The target is large ribosomal subunit protein mL67 from Schizosaccharomyces.

Target sequence: MLEKNKYLYIFRHIQTNQVLLSQGNVLKKTALFQLPYPLQKPVAPNGMRPAKLRKDHWVPLLKVEFPNESMFQSVFMQLLNYRKYRSVQPLTSDLLKLPIPVRRRKIMRQEVPNTIADLADILNKEKFPENSVRLQLSDKSDSEYADWPPSVQIDSEEIKLSRGFREKTTVDEAR

Starting minibinder sequence: ETRLERVVDAIVIKYYKEIKAAGVSDDLADYIFDEALMEADGETEEEREREQVIYLREGLKANLPPDLFNRIFEEILKNQ

Predicted starting complex, target first:
């Protein structure tokens, strides 16, 4: 039975550089559960609402094509586990000295390089065939955060879509 | 890290004791600064930074005494 290739889609927030992992080329609201600070925190006394998903604020970071769904699922779950492991590590004394807004911003700044490094670490440990995993980045210099195994073929073309992983249509713009 | 982010971080560090003394909890402070980052929109970094400043002004003004708000926000604008 032929299996379709499976894609991992990783989004980056345009302002905070936080990272969201997705199984689809369109970001779903359930992806927000990956964020370390829940977006449904109690609102301020002045009635301001908590932040919510703005799909237009999440842009492509990278896309990975795996040979099959099984390999995709394995890497995807491991990547989530790396993020969870990192989230429960004790903070350094330098971070703990900072006011919460500053501390949070410094932690968020590390999400892109950390996620790319985690992905490469997983792929280096897996025994995928040479050139069987295709990686495409929105910014090719981001590949420099990690050393990639022979199984990874880095696409020469950057992802050119400004929002999401698919071209917008007239129907999409009307929504 | 943008220049605005460095300025804001430095100012938050400088003024945080006064912000807390004015009755702003850690959670409320986190919300005010997070709102500016998460909701700012624009095609360019400059446009998004201008919108961040607008959100910061509104959030800080609504939650701080006028004297403290004026000192903090004037310093943000001066060092931007």
């Amino acid at each position: 039975m032929l299996e379709k290739n499976k894609y991992l889609y990783i989004f980056r927030h345009i302002q905070t550089n936080q990272v969201l992992l997705s199984q689809g080329n369109v970001l779903k609201k359930t992806a927000l559960f990956q964020l370390p600070y829940p977006l449904q925190k109690p609102v301020a006394p002045n009635g301001m609402r908590p932040a919510k998903l703005r799909k237009d604020h999440w842009v492509p970071l990278l896309k990975v094509e795996f040979p099959n769904e099984s390999m995709f699922q394995s890497v995807f779950m491991q990547l989530l586990n790396y993020r969870k492991y990192r989230s429960v590590q004790p903070l350094t004394s330098d971070l703990l000295k900072l006011p919460i807004p500053v501390r949070r911003r410094k932690i968020m700044r590390q999400e892109v390089p950390n996620t790319i490094a985690d992905l490469a670490d997983i792929l280096n440990k897996e025994k995928f065939p040479e050139n069987s995993v295709r990686l495409q980045l929105s910014d090719k210099s981001d590949s420099e955060y990690a050393d990639w195994p022979p199984s990874v073929q880095i696409d020469s073309e950057e992802i050119k879509l400004s929002r999401g992983f698919r071209e917008k249509t007239t129907v999409d713009e009307a929504r | 890290e943008t220049r605005l982010e460095r300025v804001v971080d430095a100012i938050v560090i400088k003024y945080y004791k006064e912000i807390k003394a004015a009755g702003v909890s850690d959670d409320l402070a986190d919300y005010i600064f997070d709102e500016a980052l998460m909701e700012a929109d624009g095609e360019t970094e400059e446009e998004r930074e201008r919108e961040q400043v607008i959100y910061l002004r509104e959030g800080l003004k609504a939650n701080l005494p006028p004297d403290l708000f004026n000192r903090i926000f004037e310093e943000i604008l001066k060092n931007q």

Every structure and binding effect described here is computed rather than measured.

What do the binder substitutions Y16L and N63D mean for binding? Predicted binding is reduced, so the starting design remains the reference, the best design so far, on which each candidate is built. Binder Y16, in helix 1, rests against target P99 and P101, while N63 in helix 3 only grazes target N46. The candidate cannot be placed reliably on the target, leaving the cause unclear.

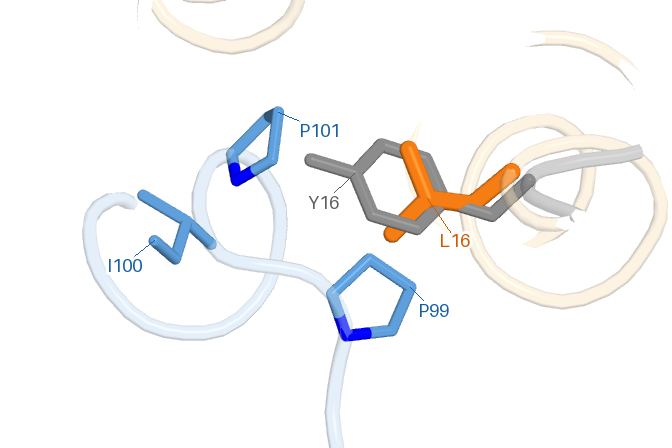
Y16L is overlaid on the earlier design's pose near target P99, I100 and P101, with the old side chain gray, the new one orange and target residues blue. Only one of the repeated predictions is pictured each time, with dashes for its possible hydrogen bonds; some don't hold up in repeat predictions, and the text doesn't count them.

Do V12Y and E39K help or hurt? They are predicted to hurt, and neither is kept. Binder V12 in helix 1 fits against target P99 and V102, and E39 in helix 2 forms a salt bridge with target R54. No dependable pose emerges, but tyrosine may crowd the nonpolar patch, and lysine may repel the arginine.

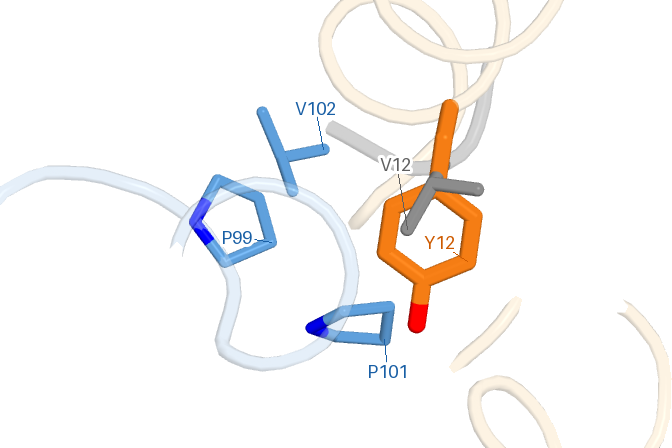
V12Y is shown with target P99, P101 and V102.

How would D26E and M38D change engagement with the target? They weaken modelled engagement, and the reference stands. In binder helix 2, D26 touches target I100, while M38 lies against target H13 and A51 and makes a backbone hydrogen bond to H57. The substitutions lengthen an acid and replace a flexible nonpolar side chain with a short charged one. With the candidate's placement uncertain, neither can be singled out.

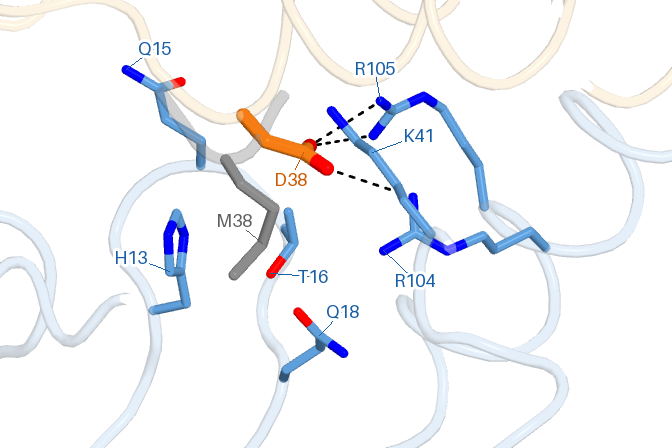
M38D is shown among target residues including H13, T16 and K41.

If only improvements are worth keeping, does a candidate with L28F and R48Y qualify? It doesn't; predicted binding goes down. Binder L28 in helix 2 contacts target P45, and R48 in helix 3 lies along target I14 and Q15, hydrogen bonding to the latter. Rigid rings may fit these sites poorly, though there is no trustworthy pose to confirm it.

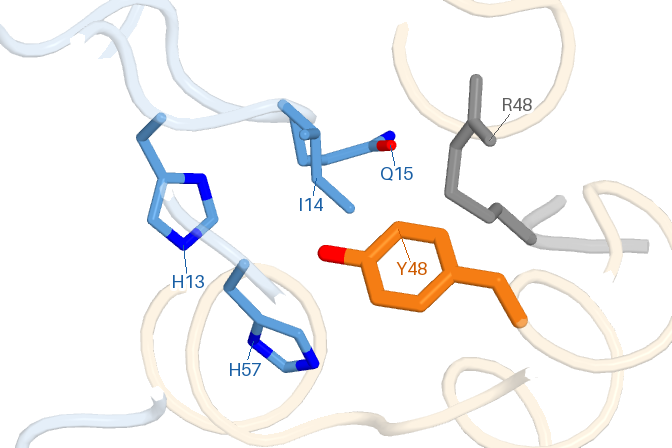
R48Y is shown beside target H13, I14, Q15 and H57.

What is the binding consequence of D34L alone? Predicted binding is greatly enhanced, and this candidate becomes the reference. Binder D34, in helix 2, forms a salt bridge with target R104. Leucine gives that up but packs against target R104, R105 and M108. Nearby, binder Y31 gains target P42 and binder M38 gains target T16 and L39, while binder L37 loses T16.

Arginine has a nonpolar stretch beneath its charged tip. Together with methionine, those stretches plausibly offer a surface that suits leucine better than aspartate, which is costly to strip of water.

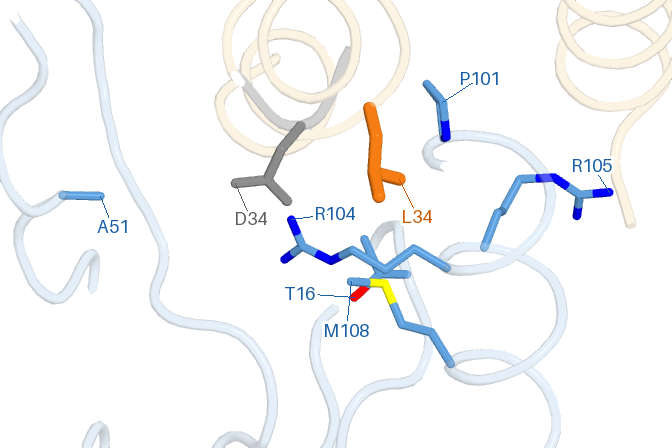
D34L is shown with target residues including R104, R105 and M108.

Does adding Y16D and M38D help or hurt? It hurts in the prediction, so the reference is unchanged. Binder D16 keeps the contact with target P99 but loses P101. Binder D38 retains target T16 but lacks methionine's packing against H13 and L39 and the backbone hydrogen bond to H57. Binder Y31 gains target A44, while binder Y31 and E39 both lose target K41. These losses may simply go uncompensated in this pose.

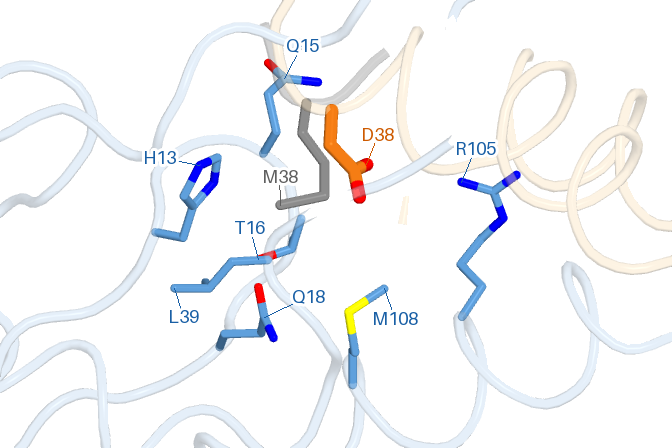
M38D is shown near target residues including H13, T16 and L39.

How would Y16D with I76F change engagement? The pair strengthens predicted engagement, and both join D34L in the reference. Binder D16 again touches target P99 without reaching P101, and binder E39 loses target K41. Position 76, in binder helix 4, has no lasting target contact before or after. The contacts do not explain the gain, and neither substitution can take sole credit.

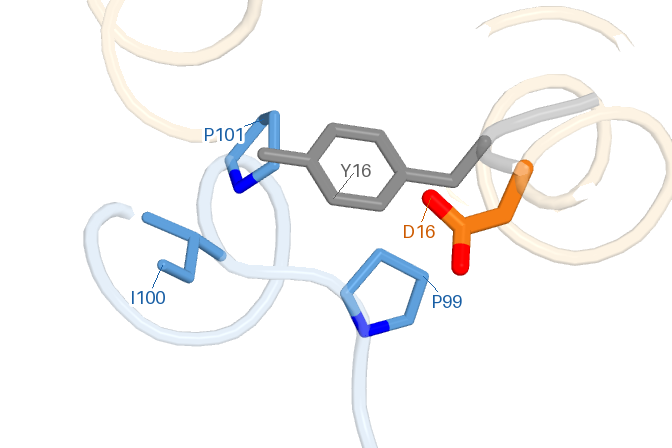
Y16D is shown beside target P99, I100 and P101.

Do L37I and M38D earn a place when only gains count? They don't; predicted binding falls sharply. In binder helix 2, I37 keeps leucine's contact with target T16 and adds Q15. D38 trades methionine's contacts with target H13, T16 and H57 for a salt bridge to K41 and a backbone hydrogen bond to R54. Isoleucine favors helices less than leucine does, which may contribute, but the new contacts alone would not suggest such a drop.

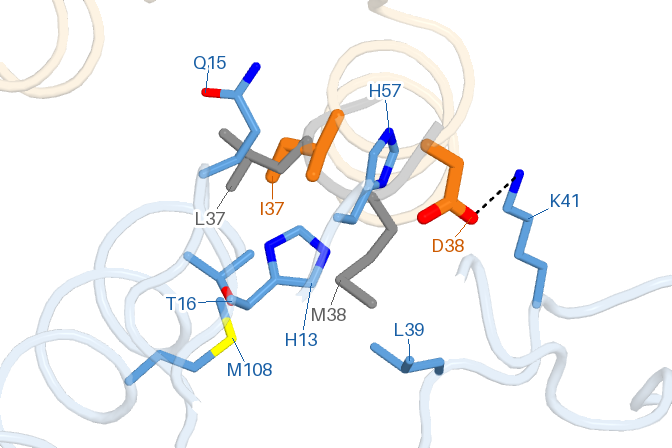
M38D and L37I are shown with target residues including Q15, T16, K41 and H57.

What do E5W and D26I do to binding? Computed binding is greatly reduced, and both are dropped. In binder helix 1, W5 still leans on target R105 but cannot make glutamate's salt bridge to R109. Binder I26 touches target I100 as aspartate does, and binder L34 loses target R104. Removing negative charge beside this arginine-rich stretch is a likely cost.

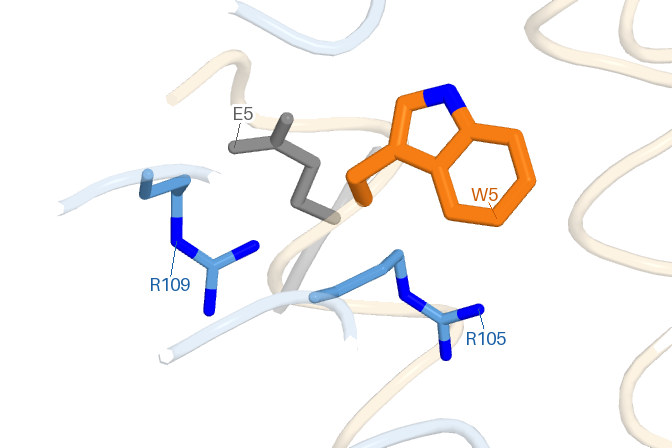
E5W is shown with target R105 and R109.

Do I13Q and D41E help or hurt? They are predicted to hurt badly, and the reference holds. Binder I13 in helix 1 sits against target P99. Binder D41, in a loop, forms a salt bridge with target R54 and a hydrogen bond with H57, close to the like-charged D56. The candidate has no convincing pose. Glutamine may be too polar for the proline contact, or the longer acid may fit poorly between those target charges.

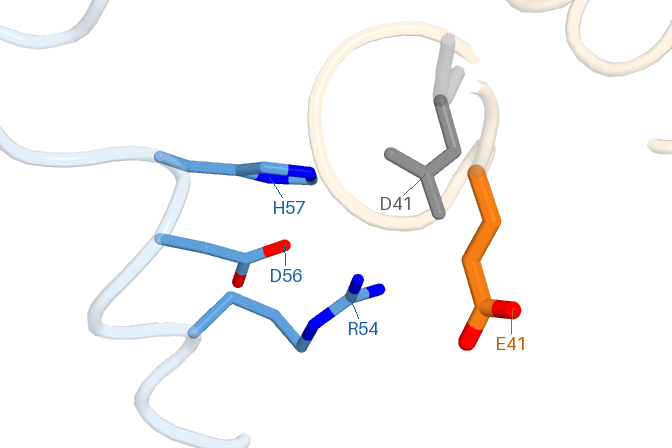
D41E is shown with target R54, D56 and H57.

How would F33Y with M38D change engagement? Modelled engagement strengthens, and both substitutions are carried into the reference. The binder shifts on the target. In helix 2, Y33 lies against target R105, whereas F33 meets P101. Binder D38 gives up methionine's packing against target H13 and T16, and its backbone hydrogen bond moves from H57 to R54.

Binder D27 gains a salt bridge to target R104, and binder D26 and D30 reach target P101. Meanwhile, D30 leaves target I100, and binder L34 leaves target R104 and M108. Since the earlier candidates with M38D fare worse, its effect seems to depend on the accompanying substitutions and the resulting pose.

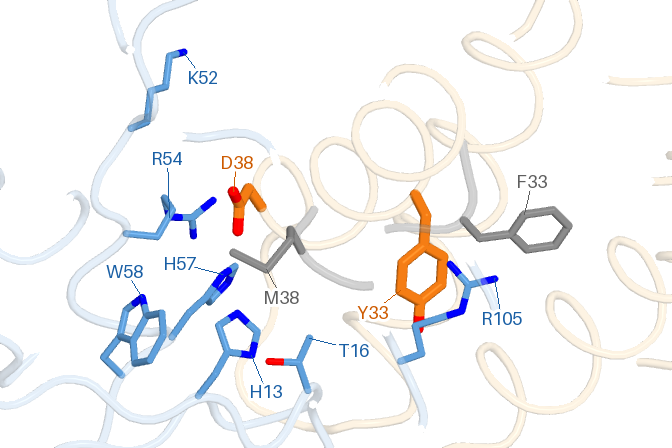
M38D and F33Y are shown with target residues including H13, T16, R54, H57 and R105.

With room only for improvements, do D26N and L37H qualify? They don't; expected binding drops steeply. In the reference, binder D26 contacts target I100 and P101, and binder L37 contacts target Q15. No reliable placement is found for the candidate. Losing a charge near the basic target helix, or replacing leucine with a polar ring, could be responsible.

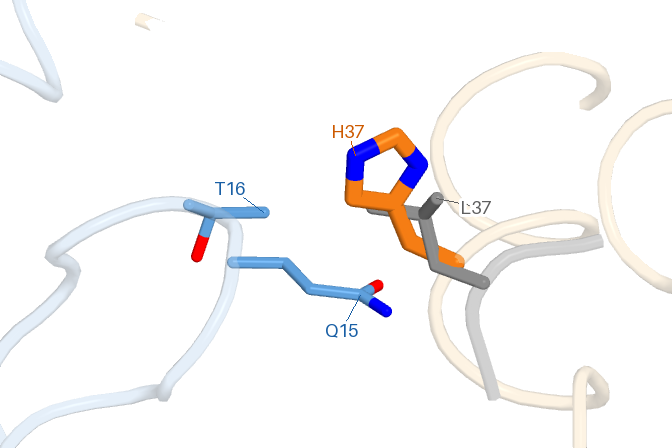
L37H is shown beside target Q15 and T16.

What is the effect of D16S and Q52M on binding? Predicted binding is much reduced, leaving the reference in place. Binder S16 keeps the contact with target P99. In binder helix 3, however, Q52 hydrogen bonds to target Q15, and methionine makes no persistent contact. Binder E1 and D9 gain contacts with target R105, while binder D26 loses target P101. The missing hydrogen bond, the lost negative charge or both may outweigh the gains.

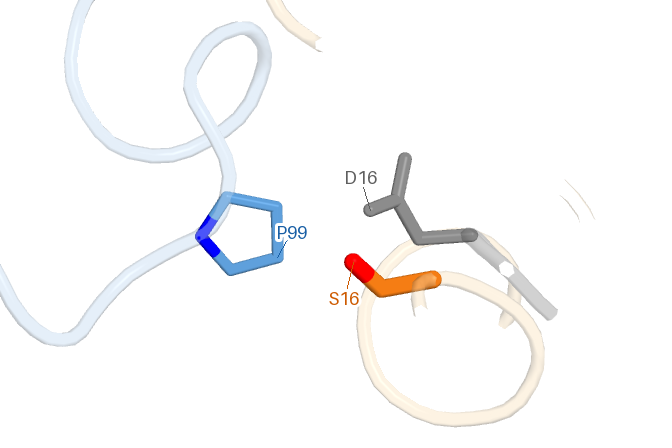
D16S is shown beside target P99.

Do D38Y and A40I help or hurt? They hurt predicted binding considerably and are not kept. Binder D38 and the loop residue A40 each make a backbone hydrogen bond to target R54, and these vanish as the pose shifts. Y38 instead packs against target H13, T16 and L39 and hydrogen bonds to Q18, while I40 meets target I14, Q15 and H57.

Despite some gains elsewhere, binder D26 and D30 lose target P101, and binder E39 loses its salt bridge to target K52. The larger side chains may win local packing at the expense of the overall fit.

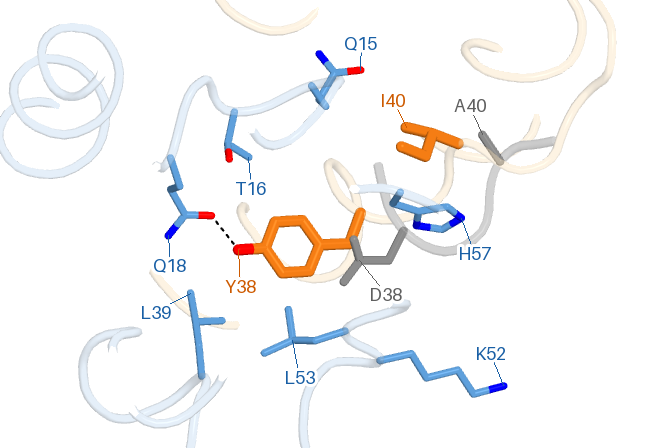
D38Y and A40I are shown with target residues including Q15, T16, Q18, L39 and H57.

How would D27Y alone change engagement? It greatly weakens predicted engagement, so the reference stays. Binder D27 in helix 2 forms a salt bridge with target R104, whereas tyrosine merely brushes Q40. The binder moves: its D26 and D30 lose target P101, and its D38 backbone hydrogen bond switches from target R54 to H57. This suggests that the salt bridge helps hold the reference in its pose.

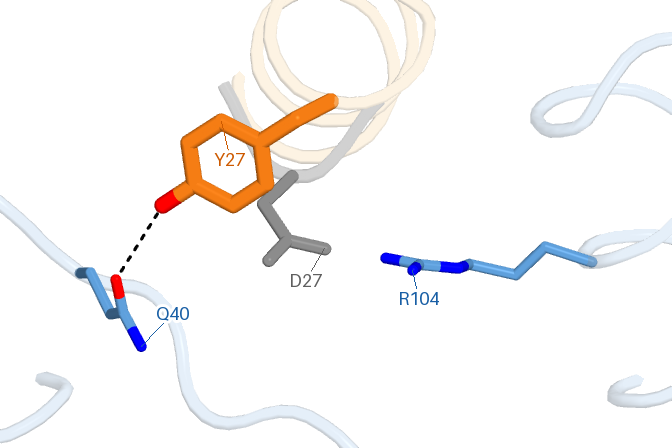
D27Y is shown with target Q40 and R104.

The best design overall carries Y16D, F33Y, D34L, M38D and I76F. It is predicted to bind far better than the starting design, and its interface is modelled with confidence.

Final sequence: ETRLERVVDAIVIKYDKEIKAAGVSDDLADYIYLEALDEADGETEEEREREQVIYLREGLKANLPPDLFNRIFEEFLKNQ

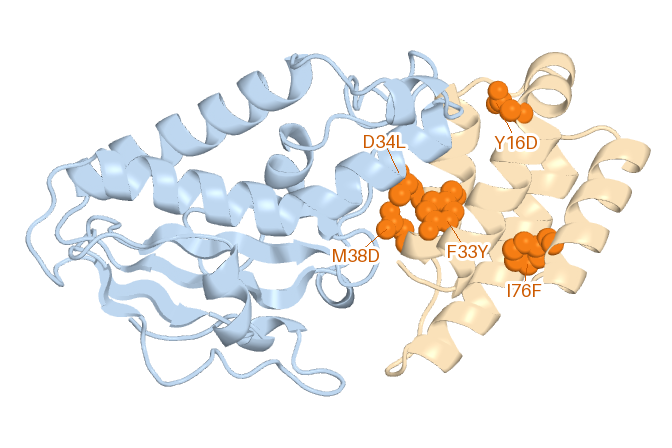
The whole final complex is shown with the target pale blue, the binder pale orange and the side chains that differ from the start as orange spheres.

For this target, the predictions favor a binder with an acidic face. Binder E5 and D9 pair with target R109 and R105, binder D27 and D30 with target R104, and binder E35, E39 and D41 with target R49, K52 and R54. The case for an acid is clearest at position 27, which is tested alone. Compact nonpolar side chains at binder V12 and I13 cover target P99 and V102, while binder L37, R48 and the hydrogen-bonding Q52 hold the target's I14 and Q15 loop.

Acid is not preferred everywhere. Leucine at binder position 34 gives a large predicted gain over aspartate, although its contacts fade in the final pose. Binder Y33, against target R105, is favored together with D38, and small residues at binder positions 38 and 40 appear to suit backbone hydrogen bonding to target R54.

The predictions argue against removing the final design's salt-bridging acids, adding bulk at binder positions 12, 38 and 40, or replacing binder I13, L37, R48 or Q52. Most of these cautions come from paired substitutions, so they apply more firmly to the combinations tried than to any single position.